The target is a resolvase-like protein from Nocardia, possibly just one domain of it: MSDAIVLEGIAIGYLRTDVSGDSFDLHKAAIEHLAKRWGYDVKEIVLADEHTPEPIEYLKAIARVSKADAVFTLSARHFDGCTVPADLIAVCDVVTVADKQTFARQIPSPFEFRSVTPPNKETK

The starting binder is a nanobody, numbered sequentially along its chain: EVQLVESGGGLVQAGESLRLSCAASGSTFRVKAVGWYRQPPGKQREGVAAIIVGRGILYAESVKGRFAISKANAKNTVYLQMNSLRPEDTAVYYCKVEKGRGEYWGQGTQVTVSS

A model of the two together, with the target as the first chain:
């Protein structure tokens, strides 16, 4: 039995049932499949429709409780205005499965790695 | 709870290669990211390379094409292969793991590249 580091994130799915329509089962499966391939454990899939009040506030609350690293949805069509909400991206990454795009949470790029803190304690 | 031990540092000449290892304590870890950072003498710590869930492998521009990060298939180890070393790569190299909401750091291993 080998012990190995496993890269695994926590994900929440999000689908508007009125947007998916008859393709709902296909869209759910696509989310689960891509999330698994990308190293995410999908804890649940949050459902909404056009009558759901404040669906992004509810989604953010679930993401916080679940400690989600990402929300997976099929496409931006599942958000009002067909735009990934900036306030959701502030909580976690958002992945649109149809185009395999990640809208990354606004944290420093690994290229710049957050090692740049106010110095100075070491130099005069 | 997570312990990391770097090894493989040392003194080498410019143009040579070194391979750093970072061994994580315990059994299989579920982590969000593993990476390497370095602190050159008299400078701030800076990122070198990382593997991040959902984002793949990322490198600092100054090391791209010369360094390669990887993880072992069969053990709790992350590697940094450093090729074509230059004097400016001289630094203490640290590995970091992000797990849950925590960051865990090793104690560092010195790499010194002489001309």
């Amino acid at each position: 039995m080998s012990d190995a580091i496993v890269l695994e994130g926590i994900a929440i799915g999000y689908l508007r049932t009125d947007v998916s329509g008859d393709s709902f089962d296909l869209h759910k499966a696509a989310i689960e499949h891509l999330a698994k391939r990308w190293g995410y454990d999908v804890k649940e899939i949050v459902l909404a429709d056009e009558h759901t009040p404040e669906p992004i506030e509810y989604l953010k609350a679930i993401a916080r409780v679940s400690k989600a690293d990402a929300v997976f949805t099929l496409s931006a069509r599942h958000f009002d205005g067909c735009t990934v909400p900036a306030d959701l991206i502030a909580v976690c990454d958002v992945v649109t499965v149809a185009d395999k795009q990640t809208f990354a949470r606004q944290i420093p790029s690994p290229f710049e790695f957050r090692s740049v803190t106010p110095p100075n304690k070491e130099t005069k | 709870e997570v312990q990391l031990v770097e090894s493989g540092g040392g003194l080498v000449q410019a143009g040579e290669s070194l391979r750093l290892s970072c061994a994580a304590s315990g059994s299989t870890f579920r982590v969000k990211a593993v990476g390497w950072y370095r602190q050159p003498p008299g400078k701030q710590r800076e990122g070198v390379a990382a593997i991040i869930v959902g984002r793949g492998i990322l490198y600092a521009e100054s090391v791209k094409g010369r360094f390669a990060i990887s993880k072992a298939n069969a053990k709790n180890t992350v590697y940094l292969q450093m090729n074509s070393l230059r004097p400016e790569d001289t630094a203490v190299y640290y590995c970091k793991v992000e797990k849950g909401r925590g960051e865990y750091w090793g104690q560092g291993t010195q790499v010194t590249v002489s001309s």

Every structure and every change in binding here is a computed prediction, not a measurement.

## Mutant 1

Bearing K to E at position 32, I to Y at 51 and V to W at 53, the binder is predicted to bind far less strongly. No reliable pose emerges. Binder K32 originally forms a salt bridge with target D69, which glutamate would repel. I51 rests on target L7 and V53 against target E8, G9, G39 and Y40, where large rings may not fit.

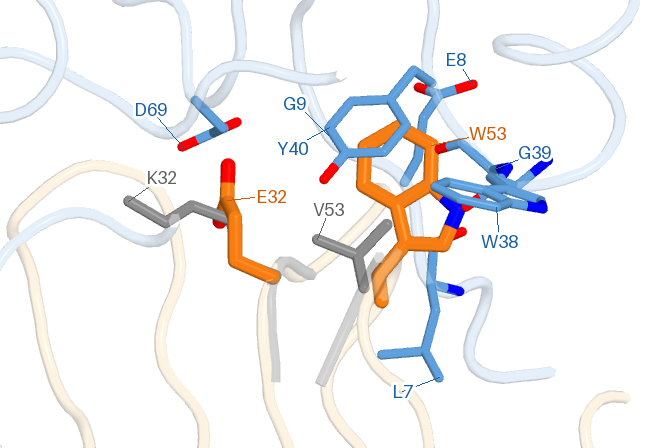
V to W at 53 and K to E at 32, overlaid on the earlier pose near target G39, Y40 and D69, with old side chains gray, new ones orange and target residues blue. These views use one predicted model apiece and draw its polar contacts as dashes; the text follows the consensus of the predictions, so the two can differ.

## Mutant 2

With V to A at position 34 and Y to D at 59, the binder should underperform the working design, still the starting sequence. V34 grazes target I5 and L7, and Y59 grazes target F111. Shrinking both may thin these nonpolar contacts, though the mutant's pose is uncertain.

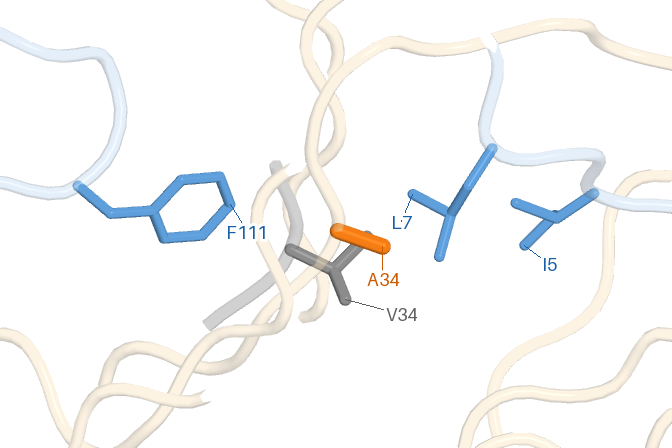
V to A at 34, with target I5, L7 and F111.

## Mutant 3

Given G to E at position 100, predicted binding drops. This CDR3 glycine has no consistent target contact and the mutant cannot be placed reliably, so contacts offer no explanation.

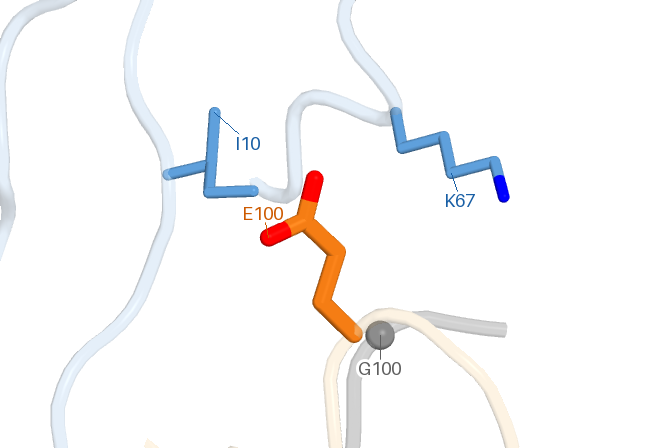
G to E at 100, with target I10 and K67.

## Mutant 4

The short version for K to Y at position 32: likely better binding. Tyrosine gives up the salt bridge but still lies against target D69, and adds a hydrogen bond to target D93. The pose shifts: binder I52 leaves target P110, while V53 gains a backbone hydrogen bond to target Y40 and R101 bonds to the backbone of target A68 and V91. This wider network plausibly outweighs the lost charge pair. The mutant becomes the working design.

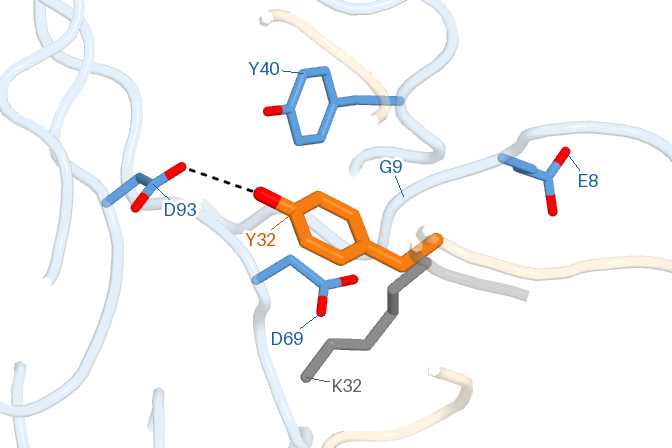
K to Y at 32, with target Y40, D69 and D93.

## Mutant 5

Together, V to A at position 31, I to R at 52 and L to D at 58 compromise predicted affinity. A31 keeps the backbone hydrogen bonds to target V6 and E8, and R52 reaches target F111. However, D58 puts a charge against target F113, probably a poorer partner than leucine. The shifted pose adds CDR1 contacts but breaks the salt bridge between binder R55 and target D93.

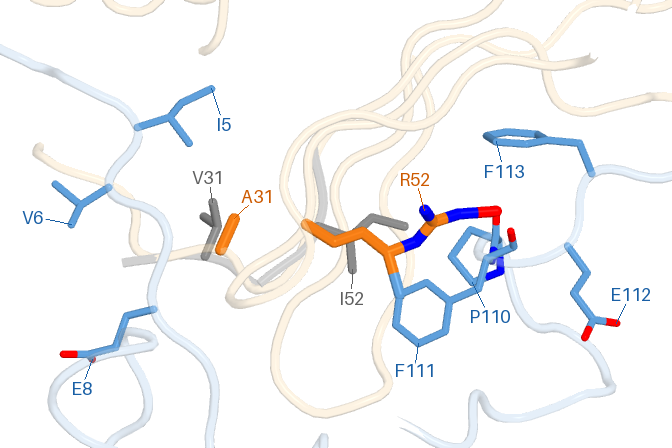
V to A at 31 and I to R at 52, with target V6, E8 and F111.

## Mutant 6

Under G to I at position 26 and Y to Q at 32, modelled binding is much worse, with no dependable pose. G26 has no regular target contact. Glutamine can hydrogen bond, but may not span target D69 and D93 as tyrosine does.

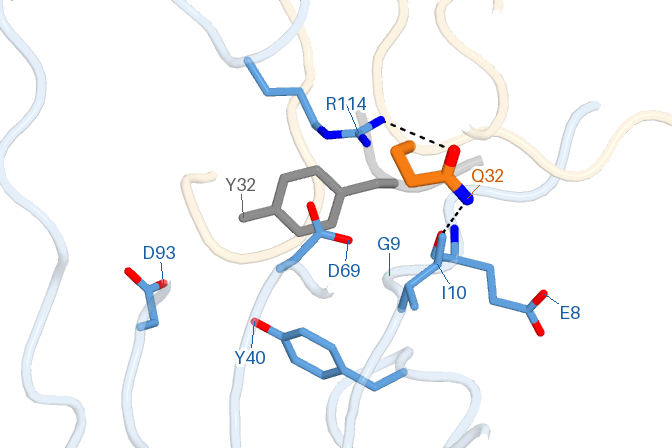
Y to Q at 32, with target D69 and D93.

## Mutant 7

Bearing V to Y at position 31 and G to F at 56, the binder is expected to bind far more weakly. Its placement is unresolved. V31 pairs its backbone with target V6 and E8, and a bulky ring might disturb that pairing. G56 has no steady contact to lose.

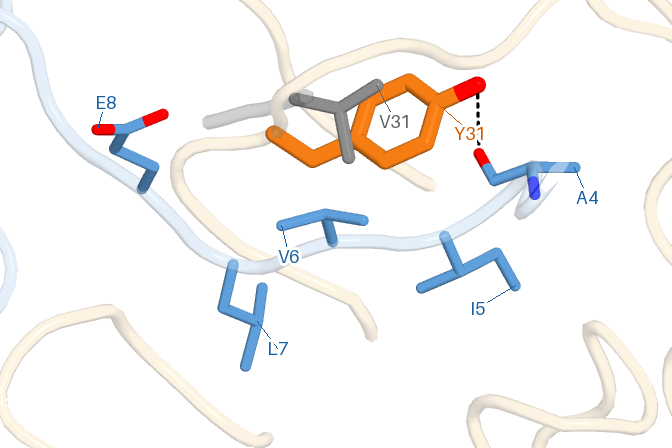
V to Y at 31, with target V6, L7 and E8.

## Mutant 8

As long as Y to K at position 32 and I to V at 52 are included, the binder should trail the working design. V52 only brushes target L7. Lysine restores the salt bridge to target D69, but the bond to target D93 goes, as do the hydrogen bonds that binder V53 and R101 gained in mutant 4. That reversal supports tyrosine's role.

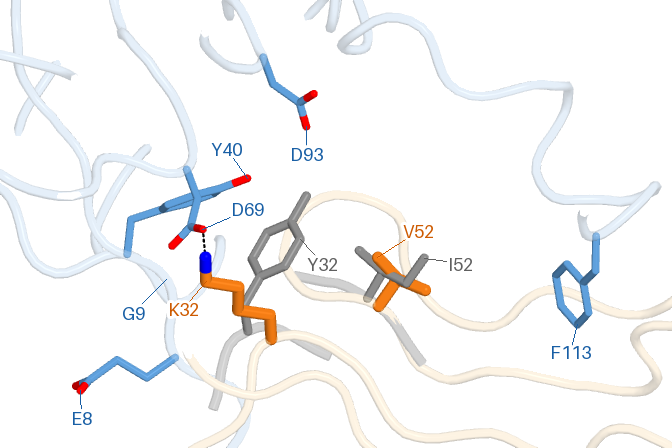
Y to K at 32 and I to V at 52, with target D69, D93 and F113.

## Mutant 9

Given F to L at position 29 and G to L at 56, computed binding falls. L29 turns a light touch on target A4 and V6 into backbone hydrogen bonds, while L56 makes no lasting contact. As the pose shifts, CDR1 gains bonds to target D3, but binder Y37 and A50 leave target F111 and V53 loses its bond to target Y40. The gains apparently do not cover the losses.

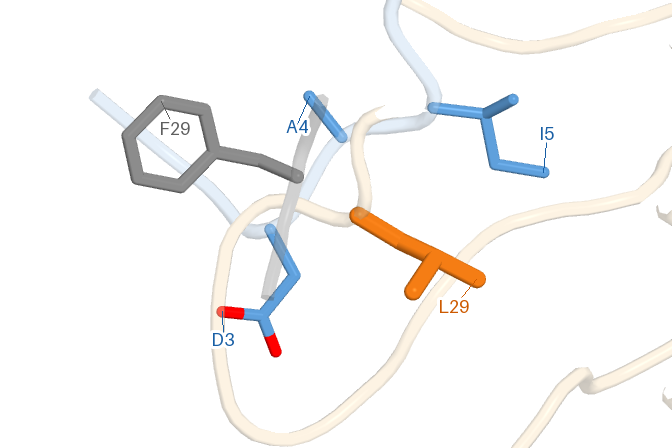
F to L at 29, with target D3, A4 and I5.

## Mutant 10

The short version for G to M at position 54 and R to W at 101: likely much worse binding. No trustworthy pose is found. Methionine may crowd target W38, Y40 and T102, which G54 skims. Tryptophan removes a like charge near target R105, but is unlikely to reproduce arginine's hydrogen bonds to the backbone of target A68 and V91.

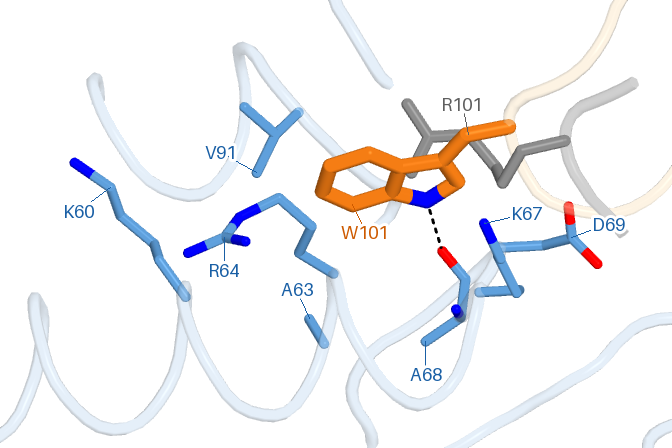
R to W at 101, with target K67, A68 and V91.

## Mutant 11

The pairing of F to D at position 29 and Y to Q at 59 boosts predicted affinity. Both positions stay peripheral, with D29 grazing target V6 and Q59 grazing target F113 and R114. In the shifted pose, binder T28 lies against target I5 and hydrogen bonds to the backbone of target A4 and V6, though R30 and A50 lose some packing. Closer backbone pairing may explain the gain, but neither substitution can be credited alone. Both join the working design.

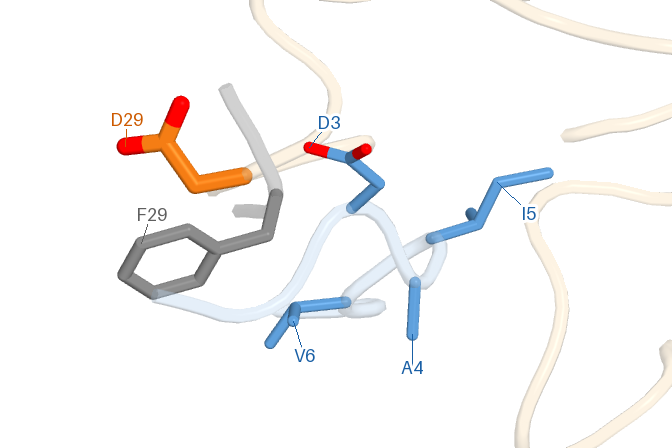
F to D at 29, with target A4, I5 and V6.

## Mutant 12

Under R to Y at position 30 and I to V at 52, predicted binding is essentially unaffected. R30 forms salt bridges with target E8 and D41 but sits near the positive target K43. Tyrosine instead lies across target E8, I10 and D41 and hydrogen bonds to D41 and K43, seemingly an even trade. Position 52 stays out of contact, and neither substitution is kept.

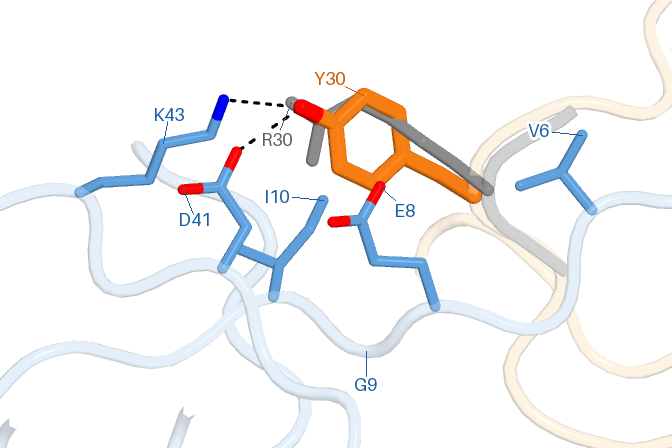
R to Y at 30, with target E8, I10, D41 and K43.

## Mutant 13

Bearing A to D at position 33 and G to S at 56, the binder is predicted to bind much less strongly, and no clear pose forms. A33 just reaches target L7, a nonpolar setting that could penalize a charge. G56 has no consistent contact, leaving serine's part unclear.

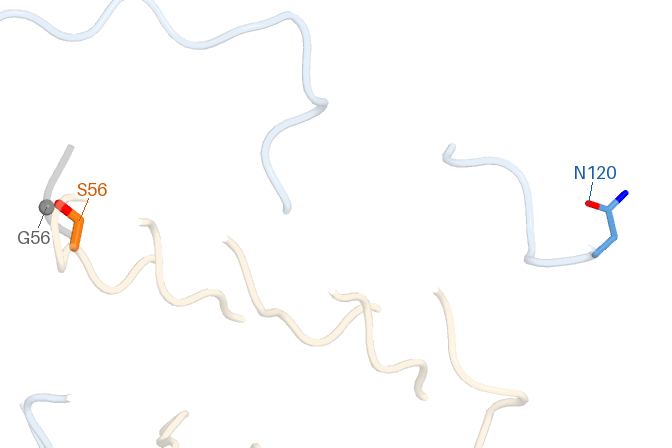
G to S at 56, with target N120.

## Mutant 14

With V to I at position 53, Q to Y at 59 and G to A at 100, the binder should fall far short of the working design. The pose is uncertain. V53 nestles among target L7, E8, G9, G39 and Y40, where even one extra carbon might be too much. The other positions have only glancing contacts, but could still contribute.

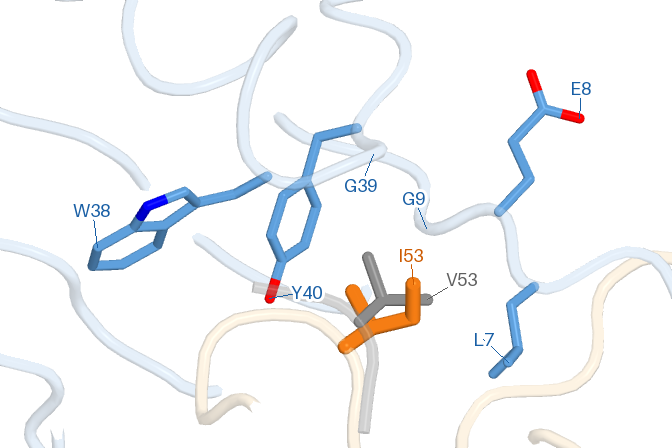
V to I at 53, with target L7, G9, G39 and Y40.

## Mutant 15

Given G to F at position 54 and Q to G at 59, predicted binding drops sharply. Phenylalanine leans on target W38, replacing glycine's backbone hydrogen bond to it, while G59 still brushes target F113. Binder V53 loses its contact with target G39 and its bond to target Y40, suggesting that the ring pries CDR2 away.

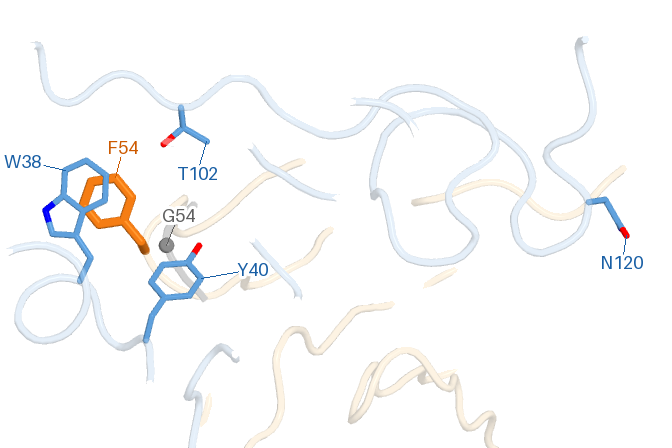
G to F at 54, with target W38, Y40 and T102.

## Mutant 16

The short version for L to P at position 58: likely worse binding. Leucine covers target F113 and S115, whereas proline meets target F111, and binder V53 loses touch with target G9. Proline's short reach and rigid backbone may both disturb CDR2.

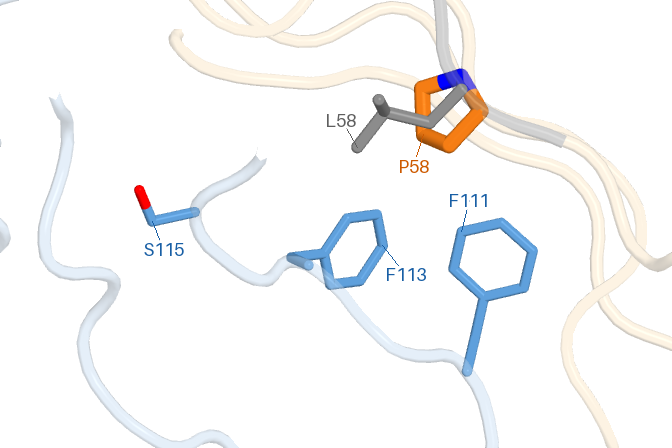
L to P at 58, with target F111, F113 and S115.

## Mutant 17

Retried in the current working design, G to E at position 100 severely compromises predicted affinity. G100 now grazes target K67, which might seem to welcome an acid, yet no credible pose results. The contacts do not explain why.

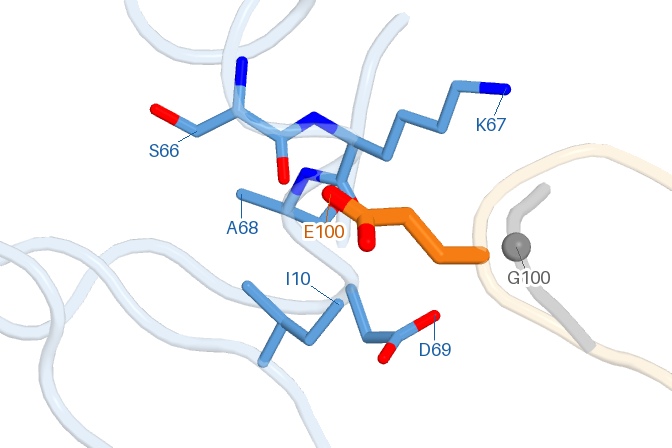
G to E at 100, overlaid on the earlier pose near target I10, K67 and D69.

## Mutant 18

Under Y to K at position 32, L to A at 58 and R to Y at 101, modelled binding is far worse. The pose is unresolved, perhaps because several supports go at once: Y32 at target Y40, D69 and D93, L58 at target F113, and R101 at target K67, A68 and V91.

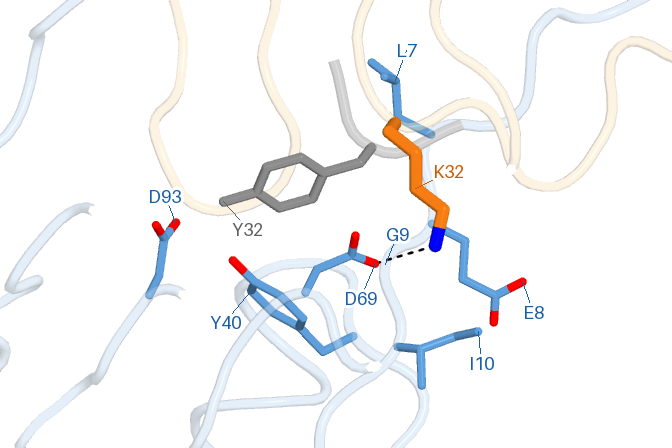
Y to K at 32, with target Y40, D69 and D93.

## Mutant 19

Bearing R to Y at position 30, V to L at 34 and G to E at 100, the binder is predicted to bind more strongly. Y30 repeats its contacts from mutant 12, and L34 sits firmly against target I5 and L7, which valine only grazed. E100 lightly touches target I10 and K67, while binder R55 loses its salt bridge to target D93.

Since Y30 appeared in a neutral mutant and E100 twice scored worse alone, fuller packing by L34 is a tempting explanation, but it is never tested separately. All three substitutions are kept.

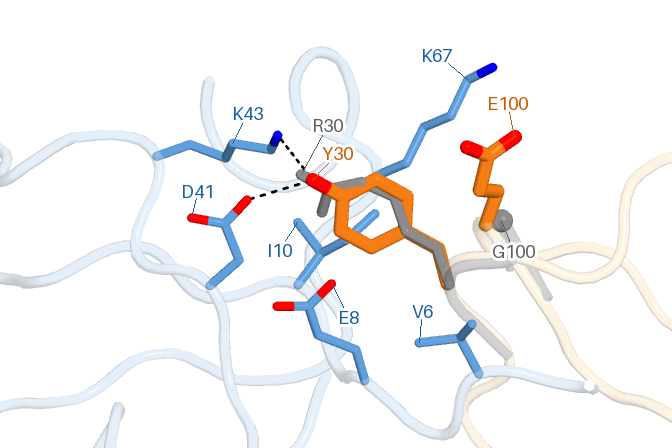
R to Y at 30 and G to E at 100, with target E8, I10, D41, K43 and K67.

## What the predictions favor

Mutant 19 is the best design overall, with a confidently modelled interface and far better predicted binding than the start. It carries D29, Y30, Y32, L34, Q59 and E100: EVQLVESGGGLVQAGESLRLSCAASGSTDYVYALGWYRQPPGKQREGVAAIIVGRGILQAESVKGRFAISKANAKNTVYLQMNSLRPEDTAVYYCKVEKERGEYWGQGTQVTVSS

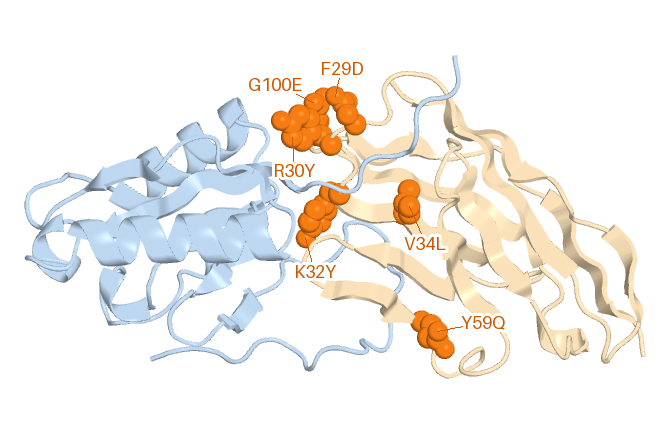
The final complex, with the target pale blue, the binder pale orange and changed side chains as orange spheres.

The predictions favor a binder that pairs its backbone with target V6 and E8, here through T28 and V31, and covers target I5 and L7 with nonpolar side chains such as L34. Tyrosine at binder position 32, the only substitution shown to help alone, lies against target Y40 and D69 and hydrogen bonds to D93. At binder position 30, either arginine or tyrosine suits the charged patch around target D41.

Elsewhere, they favor keeping the binder's compact V53 and G54 beside target W38 to Y40, the hydrophobic L58 and framework Y37 at the target's F111 and F113 patch, and R101 as a hydrogen bond donor to the backbone of target V91.

They disfavor proline at binder position 58 and, less certainly because these came in combinations, extra bulk at 31, 53 or 54 and acids at 32, 33 or 58. Glutamate at 100 appears tolerable only in the right company.